# Mutating a minibinder against ribosomal silencing factor RsfS

The target was ribosomal silencing factor RsfS from Alphaproteobacteria.

Target sequence: MNKDYSIKLKDEILSLLDNEKAEDIACIDLAGKTEIADFMIVASGLNKRHVATLGDKVGIHFKDNYEKLPTIEGLASSEWVLVDLFDVIVHIFQPHVREYYKLEQLWNIPLVREEQ

Starting binder sequence: QREERLEELVDAVLNIFGEFRRKLRETEEGWTEDEVREMRSRLQEVFEALAPDLSEETREEIVQQLVEAMTGRPGGFKGLIALLIDIMKLLARQ

A model of the two together, with the target as the first chain:
């Protein structure tokens, strides 16, 4: 049930970002890697204005459909906007900032042992 | 081996943050002094174990910055991630 909630939310955000033409959308399943959230989503916007719009729309979607206020960080500069949806964390970057931080590499590197 | 320690360090710091962030969501109030003290102590232990080449002074500075980022309201999460990445880059050059 809790897992189904996070999957539904993650899929809604991925669809929203795609519909709003975010680029290079990546989703990282954090199960077994960290306790901060269930999913992390990373995407690029074309410019500062697009990054801000993406962040705002993600936040509005969550507020309207889940009746909770998200925390949104970084809107003023809009080089890197973080939208904290509790179980899903969304990062929206300008591409050069994304290349500097390389956030998806933090959790795509095998940090824990897993058998397949 | 050094790369494995850096990965363990990142994982440990983020798990500490995740644990405290879950508690904060449940309590509605800010951080207690005991919670901040516990957070600092656990971070000190992590860096002593996984980044032993740091001087005590540098470790204390890094831990204090992490505590400040973790306890910031609102907007501490982005700062924490940025700081952690900068720490990783620093330690990888060692």
């Amino acid at each position: 049930m809790n897992k189904d909630y996070s999957i539904k939310l993650k899929d809604e955000i991925l669809s929203l970002l795609d519909n709003e033409k975010a680029e290079d959308i990546a989703c990282i399943d954090l199960a077994g890697k960290t306790e901060i959230a269930d999913f992390m989503i990373v995407a690029s916007g074309l410019n500062k204005r697009h990054v801000a719009t993406l962040g705002d729309k993600v936040g509005i979607h969550f507020k309207d459909n889940y009746e909770k206020l998200p925390t949104i960080e970084g809107l003023a500069s809009s080089e890197w906007v973080l939208v904290d949806l509790f179980d899903v964390i969304v990062h929206i970057f300008q591409p050069h900032v994304r290349e500097y931080y390389k956030l998806e590499q933090l959790w795509n590197i095998p940090l824990v042992r897993e058998e397949q | 081996q050094r790369e494995e320690r850096l990965e363990e360090l990142v994982d440990a710091v983020l798990n500490i943050f995740g644990e405290f962030r879950r508690k904060l969501r449940e309590t509605e109030e800010g951080w207690t002094e005991d919670e901040v003290r516990e957070m600092r102590s656990r971070l000190q232990e992590v860096f002593e174990a996984l980044a032993p080449d740091l001087s005590e002074e540098t470790r204390e500075e890094i831990v204090q910055q992490l505590v400040e980022a973790m306890t910031g309201r609102p907007g501490g999460f982005k700062g924490l991630i940025a700081l952690l990445i900068d720490i990783m880059k620093l330690l990888a050059r060692q």

All structures and outcomes described here were computational predictions about the binding interface, not measurements.

## R21Y and D86F

The first candidate carried R21Y and D86F and was predicted to bind far more weakly than the starting design, which served as the incumbent, the design to beat. In helix 1 of the binder, R21 had hydrogen-bonded to the backbone of target I36 and F86 and formed a salt bridge with target D84. In helix 4, D86 had hydrogen-bonded to target Y100.

The candidate could not be placed reliably on the target. Tyrosine cannot form the salt bridge and phenylalanine has no side-chain hydrogen-bonding group, so either mutation could have been responsible.

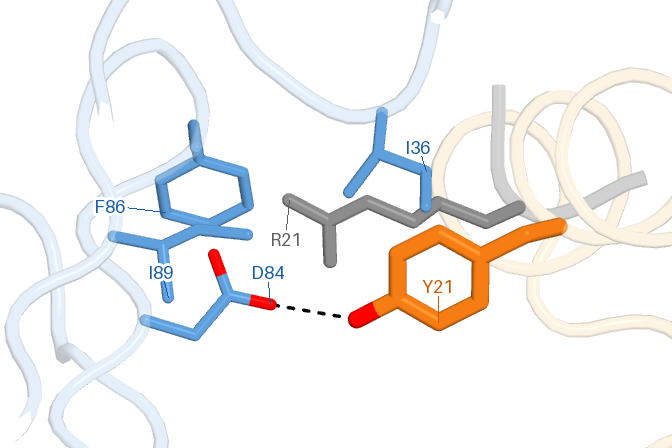
R21Y beside target I36, D84, F86 and I89, with the old side chain in gray, the new one in orange and target residues in blue. These views use one predicted model apiece and draw its polar contacts as dashes; the text follows the consensus of the predictions, so the two can differ.

## K78I and A82S

Together, the helix 4 mutations K78I and A82S were predicted to be harmless, but offered no gain and were dropped. Binder K78 had lain against target E73, G74, W80 and L82, with a hydrogen bond to the W80 backbone. Isoleucine lost that bond and the G74 contact but kept the rest, including a hydrogen bond from its own backbone to E73.

Binder S82 only grazed target W80 and Y101, whereas alanine had rested on Y101. A new contact between binder V10 and target L106 may have offset these losses.

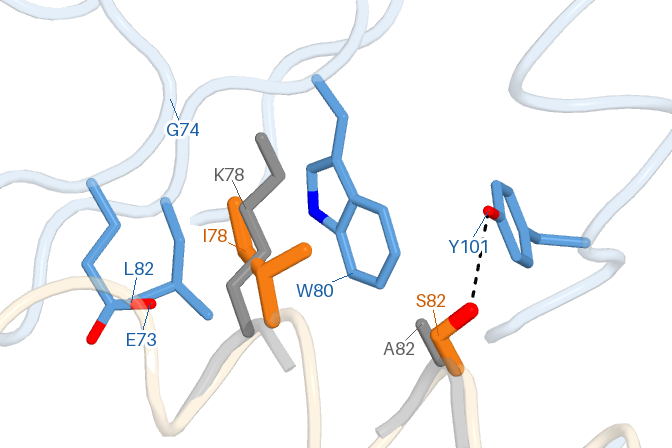
K78I and A82S with target E73, G74, W80, L82 and Y101.

## I85A

Shortening a helix 4 side chain with I85A left predicted binding about the same, and the incumbent stayed. Alanine still reached target Y101, as isoleucine had, although binder F77 lost its backbone hydrogen bond to target E73. The extra carbons of isoleucine apparently contributed little.

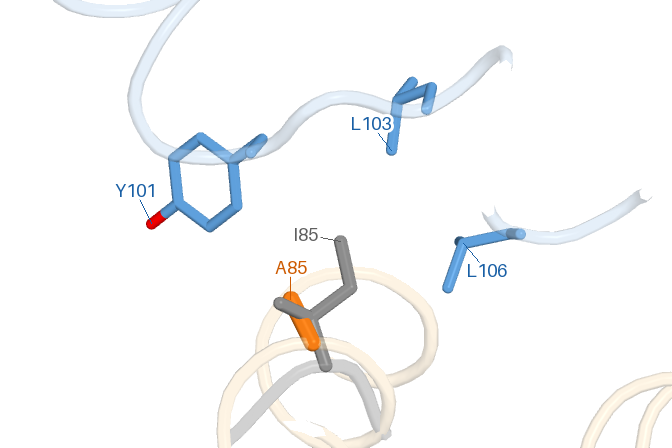
I85A with target Y101, L103 and L106.

## E7F, G76H and K78Y

The combination of E7F, G76H and K78Y was predicted to be very harmful. Binder E7 had touched target I109 from helix 1, G76 had skimmed target E73, and K78 had occupied the site around target E73 and W80. No trustworthy arrangement of the complex emerged. Crowding by the new rings was plausible, especially where glycine had been, but no single mutation could be blamed.

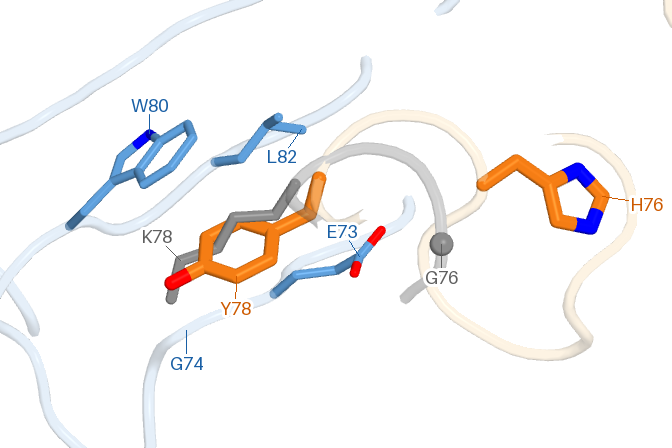
K78Y and G76H with target E73, G74, W80 and L82.

## R22L, K78R and K89E

With R22L, K78R and K89E, the candidate was predicted to bind about as tightly as the incumbent and did not replace it. Binder R78 formed a salt bridge with target E73 and stayed against target W80 and L82, though it lost the hydrogen bond to the W80 backbone.

Leucine at binder position 22 gave up arginine's hydrogen bond to the backbone of target E35, and binder M88 left target L106. Binder position 89 only brushed target Y100, whichever charge it carried. Gains and losses may have cancelled.

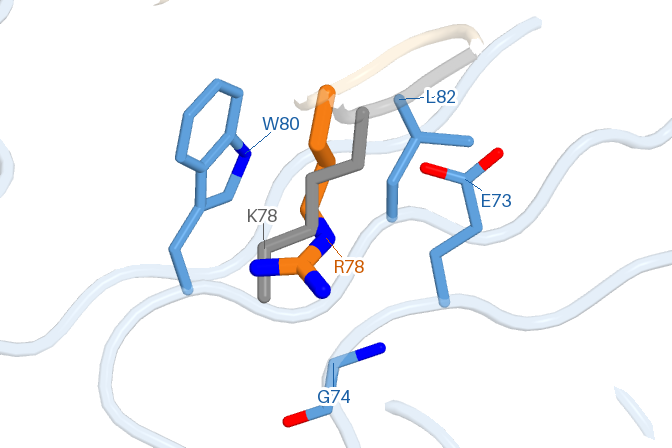
K78R with target E73, G74, W80 and L82.

## M88R

M88R, in helix 4, was predicted to be harmless and was not kept. Like methionine, arginine rested against target L106, and it added a hydrogen bond to the backbone of target Q105. Its long carbon stem could presumably stand in for methionine, but the extra bond brought no clear benefit.

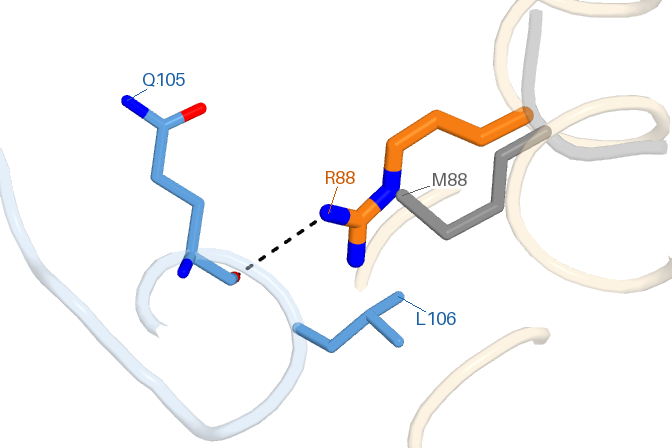
M88R with target Q105 and L106.

## N15D, K78Q and I85A

The candidate combining N15D, K78Q and I85A was predicted to bind more tightly and became the incumbent. Binder Q78 kept lysine's hydrogen bonds to target E73 and W80 and lay against both, showing that this site did not require a positive charge. Binder A85 only skirted target Y101, L103 and L106, and D15 lost asparagine's faint contact with target K33, T34 and E35.

The new contacts came from binder R25, which hydrogen-bonded to the backbone of target E35, touched target A37 and formed a salt bridge with target D38. Binder E7 meanwhile left target I109. Helix 1 may have settled more favorably, but the gain could not be assigned to one mutation, and I85A alone had been neutral.

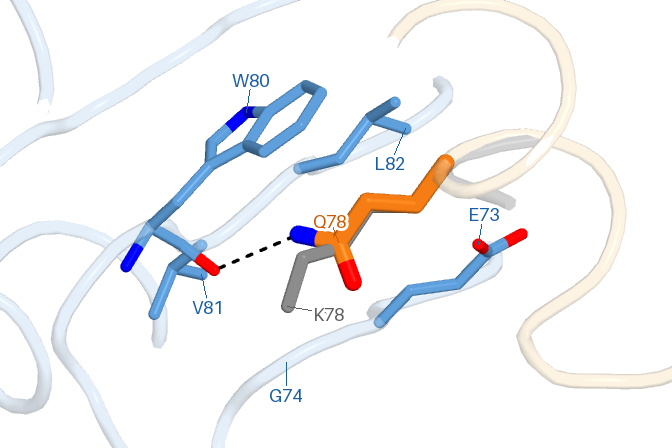
K78Q with target E73, G74, W80, V81 and L82.

## K89H

Predicted binding was essentially unchanged by K89H, so lysine stayed. In the incumbent, this helix 4 residue hydrogen-bonded to the backbone of target Y100. Histidine preserved the bond and also leaned against Y100, suggesting that either polar side chain could do the job.

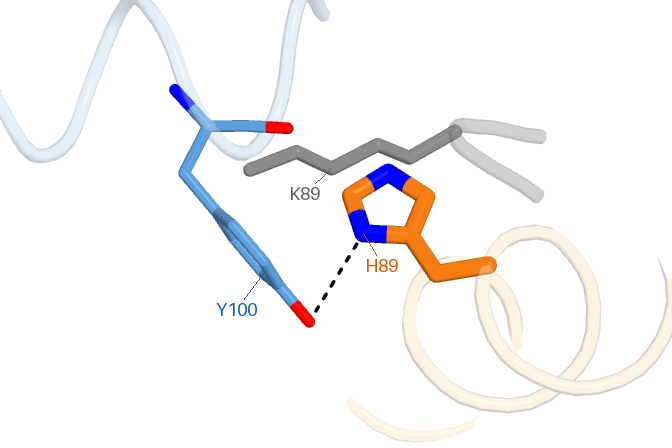
K89H with target Y100, the old binder being overlaid on the new pose.

## F77A

F77A was predicted to weaken binding and was rejected. The phenylalanine in helix 4 had nestled among target I36, L82, D84 and I89, a largely hydrophobic patch. Alanine reached only L82 of these, though its backbone hydrogen-bonded to target E73.

The binder also moved. Its E7, V10 and D11 picked up contacts with target W107, L106 and K33, respectively, while its R21 and R25 lost contacts along target E35 to A37. This single mutation suggested that the ring both filled the patch and held the binder in position.

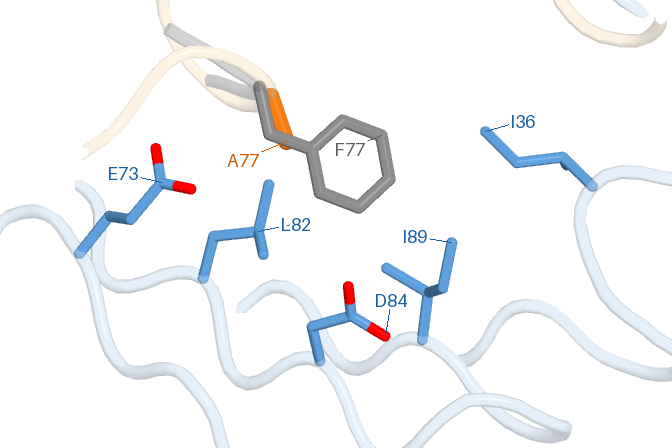
F77A with target I36, E73, L82, D84 and I89.

## F17L, L24A and A85S

Taken together, F17L, L24A and A85S were predicted to be harmful, and the incumbent stood. In binder helix 1, F17 had covered target I36 and L24 had met target F86. Neither smaller replacement kept a consistent contact. Binder S85 only grazed target Y101, and R25 lost its interactions with target E35, A37 and D38. Reduced hydrophobic contact along helix 1 was a likely cause, although the mutations were not tested separately.

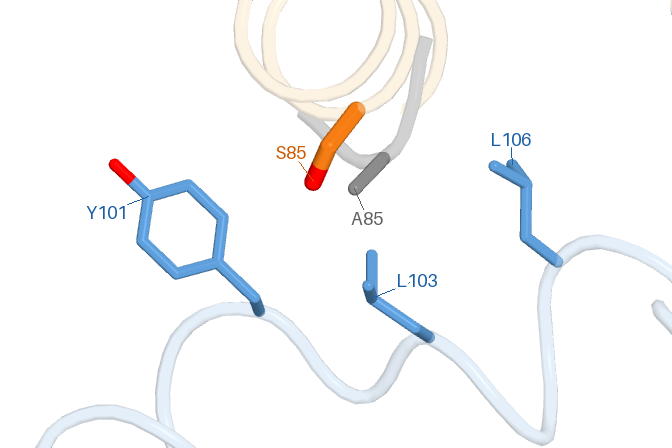
A85S with target Y101, L103 and L106.

## Q78L and A82Y

Pairing Q78L with A82Y gave a candidate predicted to bind much more weakly, with no dependable model of the complex. Leucine could not reproduce the side-chain hydrogen bond from binder Q78 to the backbone of target W80, but isoleucine had been tolerated there earlier. That cast suspicion on A82Y, without proving it responsible: binder A82 sat against target W80 and Y101, where a tyrosine ring might not fit.

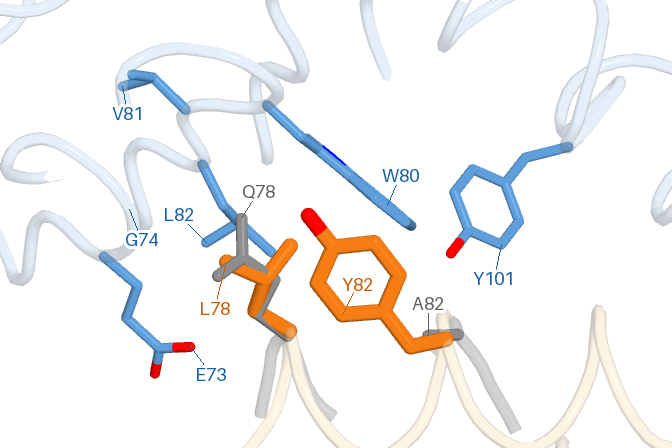
Q78L and A82Y with target E73, G74, W80, V81, L82 and Y101.

## E7L, F17M and R21E

E7L, F17M and R21E, all in helix 1, were predicted to be severely harmful as a set. Binder E7 had no lasting contact to lose, but F17 had covered target I36, and R21 had bonded to target D84 and the backbone of target I36 and F86.

The candidate's position on the target was unresolved. Reversing the charge at binder position 21 would be expected to turn attraction to D84 into repulsion, though the other mutations may have contributed.

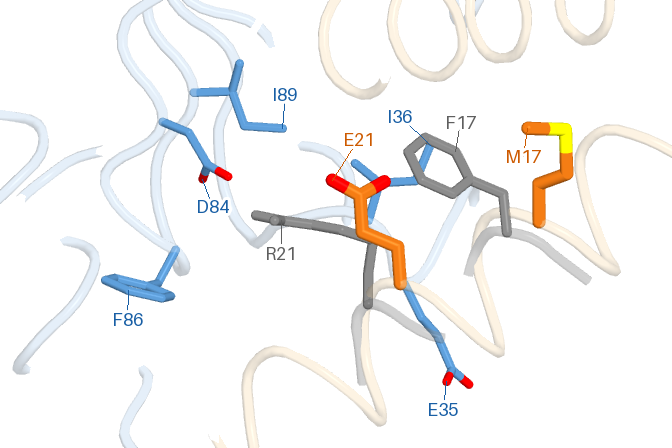
R21E and F17M with target E35, I36, D84, F86 and I89, the variant being overlaid on the earlier design's pose.

## G18D, F77E and K89Y

A large loss of binding strength was predicted for G18D, F77E and K89Y together, and no convincing complex was found. Binder G18 had lightly touched target E35 and I36, so aspartate might have brought both bulk and like charge too close. F77E put a negative charge where the ring had met the hydrophobic patch beside target D84. K89Y replaced the lysine that bonded to the backbone of target Y100. The earlier F77A result made F77E a strong suspect, but perhaps not the only one.

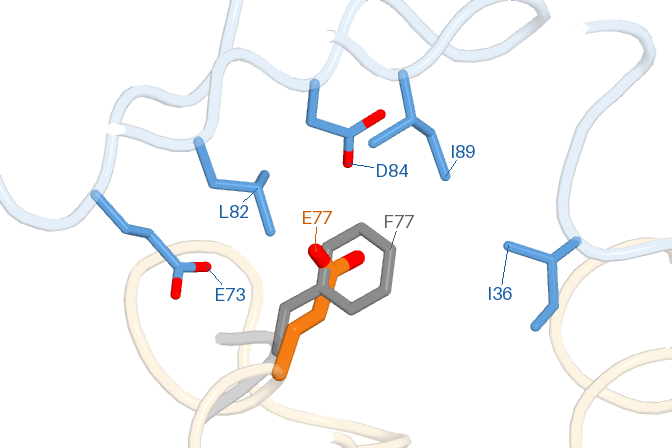
F77E with target I36, E73, L82, D84 and I89, the variant being overlaid on the earlier design's pose.

## M88F

M88F made no real difference to predicted binding, and methionine was retained. The ring touched target Q105, L106 and I109, where methionine had met only L106. As with arginine at this position, more contact did not yield a better design, so the site appeared permissive.

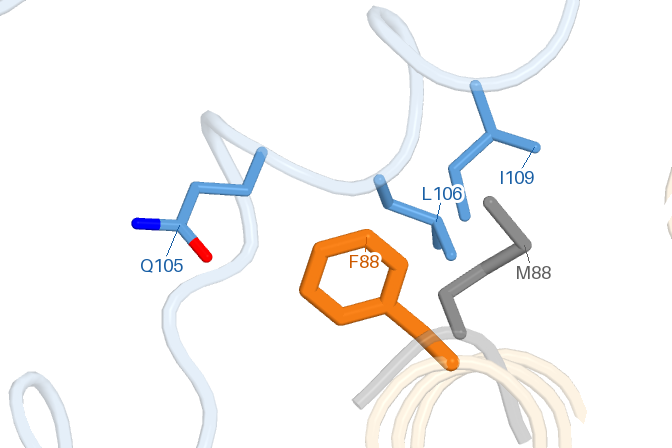
M88F with target Q105, L106 and I109.

## Q78E

On its own, Q78E was predicted to make binding far weaker. Binder Q78 had lain against target E73 and W80 and hydrogen-bonded to the W80 backbone, whereas the glutamate candidate could not be positioned with any certainty.

Glutamate is nearly the same shape as glutamine, but it is negatively charged and its side chain cannot donate a hydrogen bond. Since isoleucine and arginine had been tolerated without the W80 bond, repulsion from target E73 was the likelier explanation.

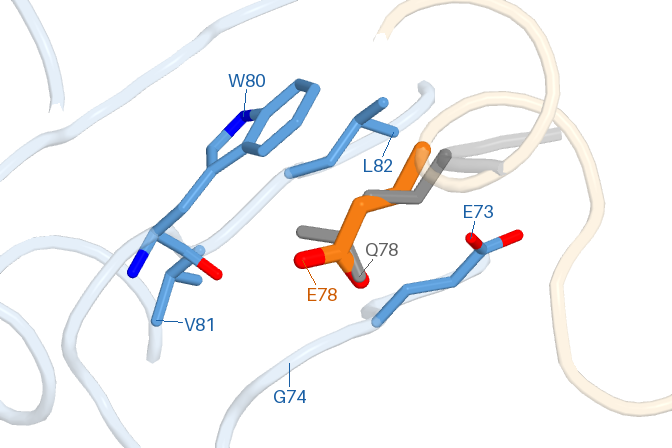
Q78E with target E73, G74, W80, V81 and L82.

## D11S

D11S, in helix 1, was predicted to be helpful and was carried into a new incumbent. Aspartate had made no persistent contact, whereas serine hydrogen-bonded to the backbone of target K33. The binder repositioned, bringing its V10 against target L106 and W107 and its L14 against target I36.

In exchange, binder R21 no longer rested on I36, and binder R22 and R25 lost their bonds to target E35. A small, uncharged hydroxyl side chain may have let this part of the helix sit closer.

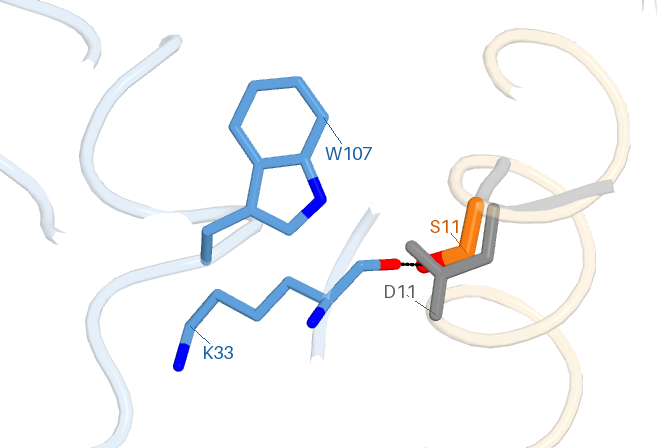
D11S with target K33 and W107, the old binder being overlaid on the new pose.

## E7A and D86E

Adding E7A and D86E produced a candidate predicted to bind more tightly, and it took over as the incumbent. Binder E7 had most recently touched target I109, and alanine instead met target W107. Binder E86 kept aspartate's hydrogen bond to target Y100 and, being one carbon longer, also lay against that residue.

Near the binder's C terminus, A92 contacted target L111 and formed a backbone-to-backbone hydrogen bond with target V112, which binder R93 also touched. Binder L14 left target I36. The extended interface may have explained the gain, but neither mutation was tested alone.

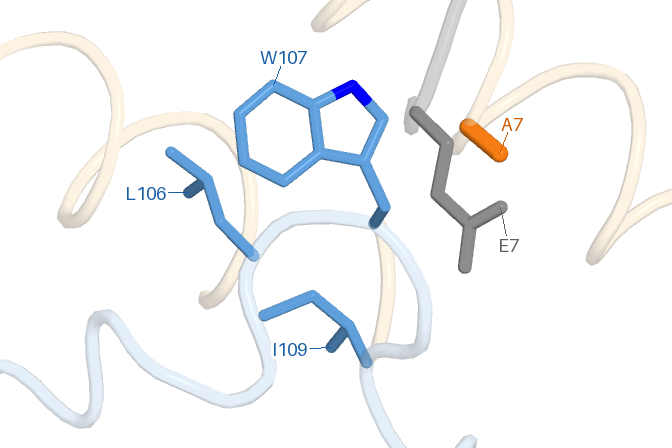
E7A with target L106, W107 and I109.

## F17Y

F17Y was predicted to be harmless, without displacing the incumbent. Tyrosine covered target I36 as phenylalanine had, and binder Q94 gained a backbone hydrogen bond with target V112. The shared ring seemed to be what mattered, with the hydroxyl adding nothing evident.

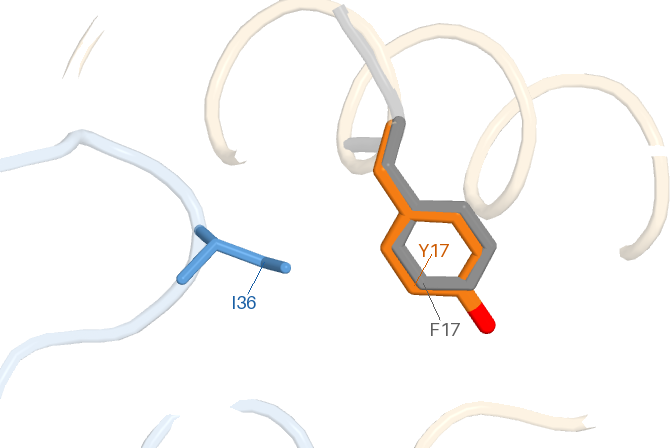
F17Y with target I36.

## The final design

The best design carried E7A, D11S, N15D, K78Q, I85A and D86E. It was predicted to bind far more tightly than the starting design, and its interface was modelled with confidence.

Final binder sequence: QREERLAELVSAVLDIFGEFRRKLRETEEGWTEDEVREMRSRLQEVFEALAPDLSEETREEIVQQLVEAMTGRPGGFQGLIALLAEIMKLLARQ

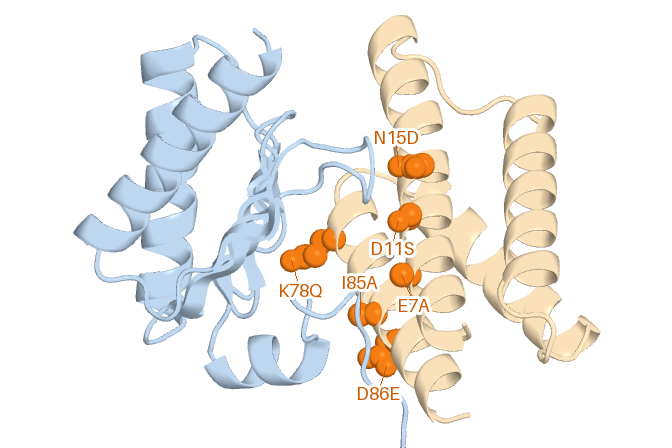
The whole final complex, with the target in pale blue, the binder in pale orange and side chains that differ from the start as orange spheres.

## What RsfS wants from a binder

In binder helix 4, the predictions favored a large hydrophobic ring at position 77, facing target I36, L82 and I89. Position 78, beside target E73 and W80, suited glutamine and tolerated lysine, arginine or isoleucine. Binder I81 against target W80 and L103, and the small A82 against W80 and Y101, completed this core, though I81 was never varied. Target Y100 was served by glutamate at binder position 86 and lysine or histidine at 89. Positions 85 and 88 were forgiving.

In helix 1, the predictions favored serine at 11 for the backbone of target K33, an aromatic ring at 17 for target I36, and arginine at 21 for target D84. In the final model, binder R25 also paired with D84, D15 hydrogen-bonded to target T34, and A7, V10 and L14 lined target W107.

The clearest predicted penalties came from a negative charge at binder position 78 and from removing the ring at 77. With less certainty, because those mutations came in groups, the predictions also argued against replacing binder R21, shrinking F17 and L24, putting a charge at 77, or adding bulk at 18, 76 and 82.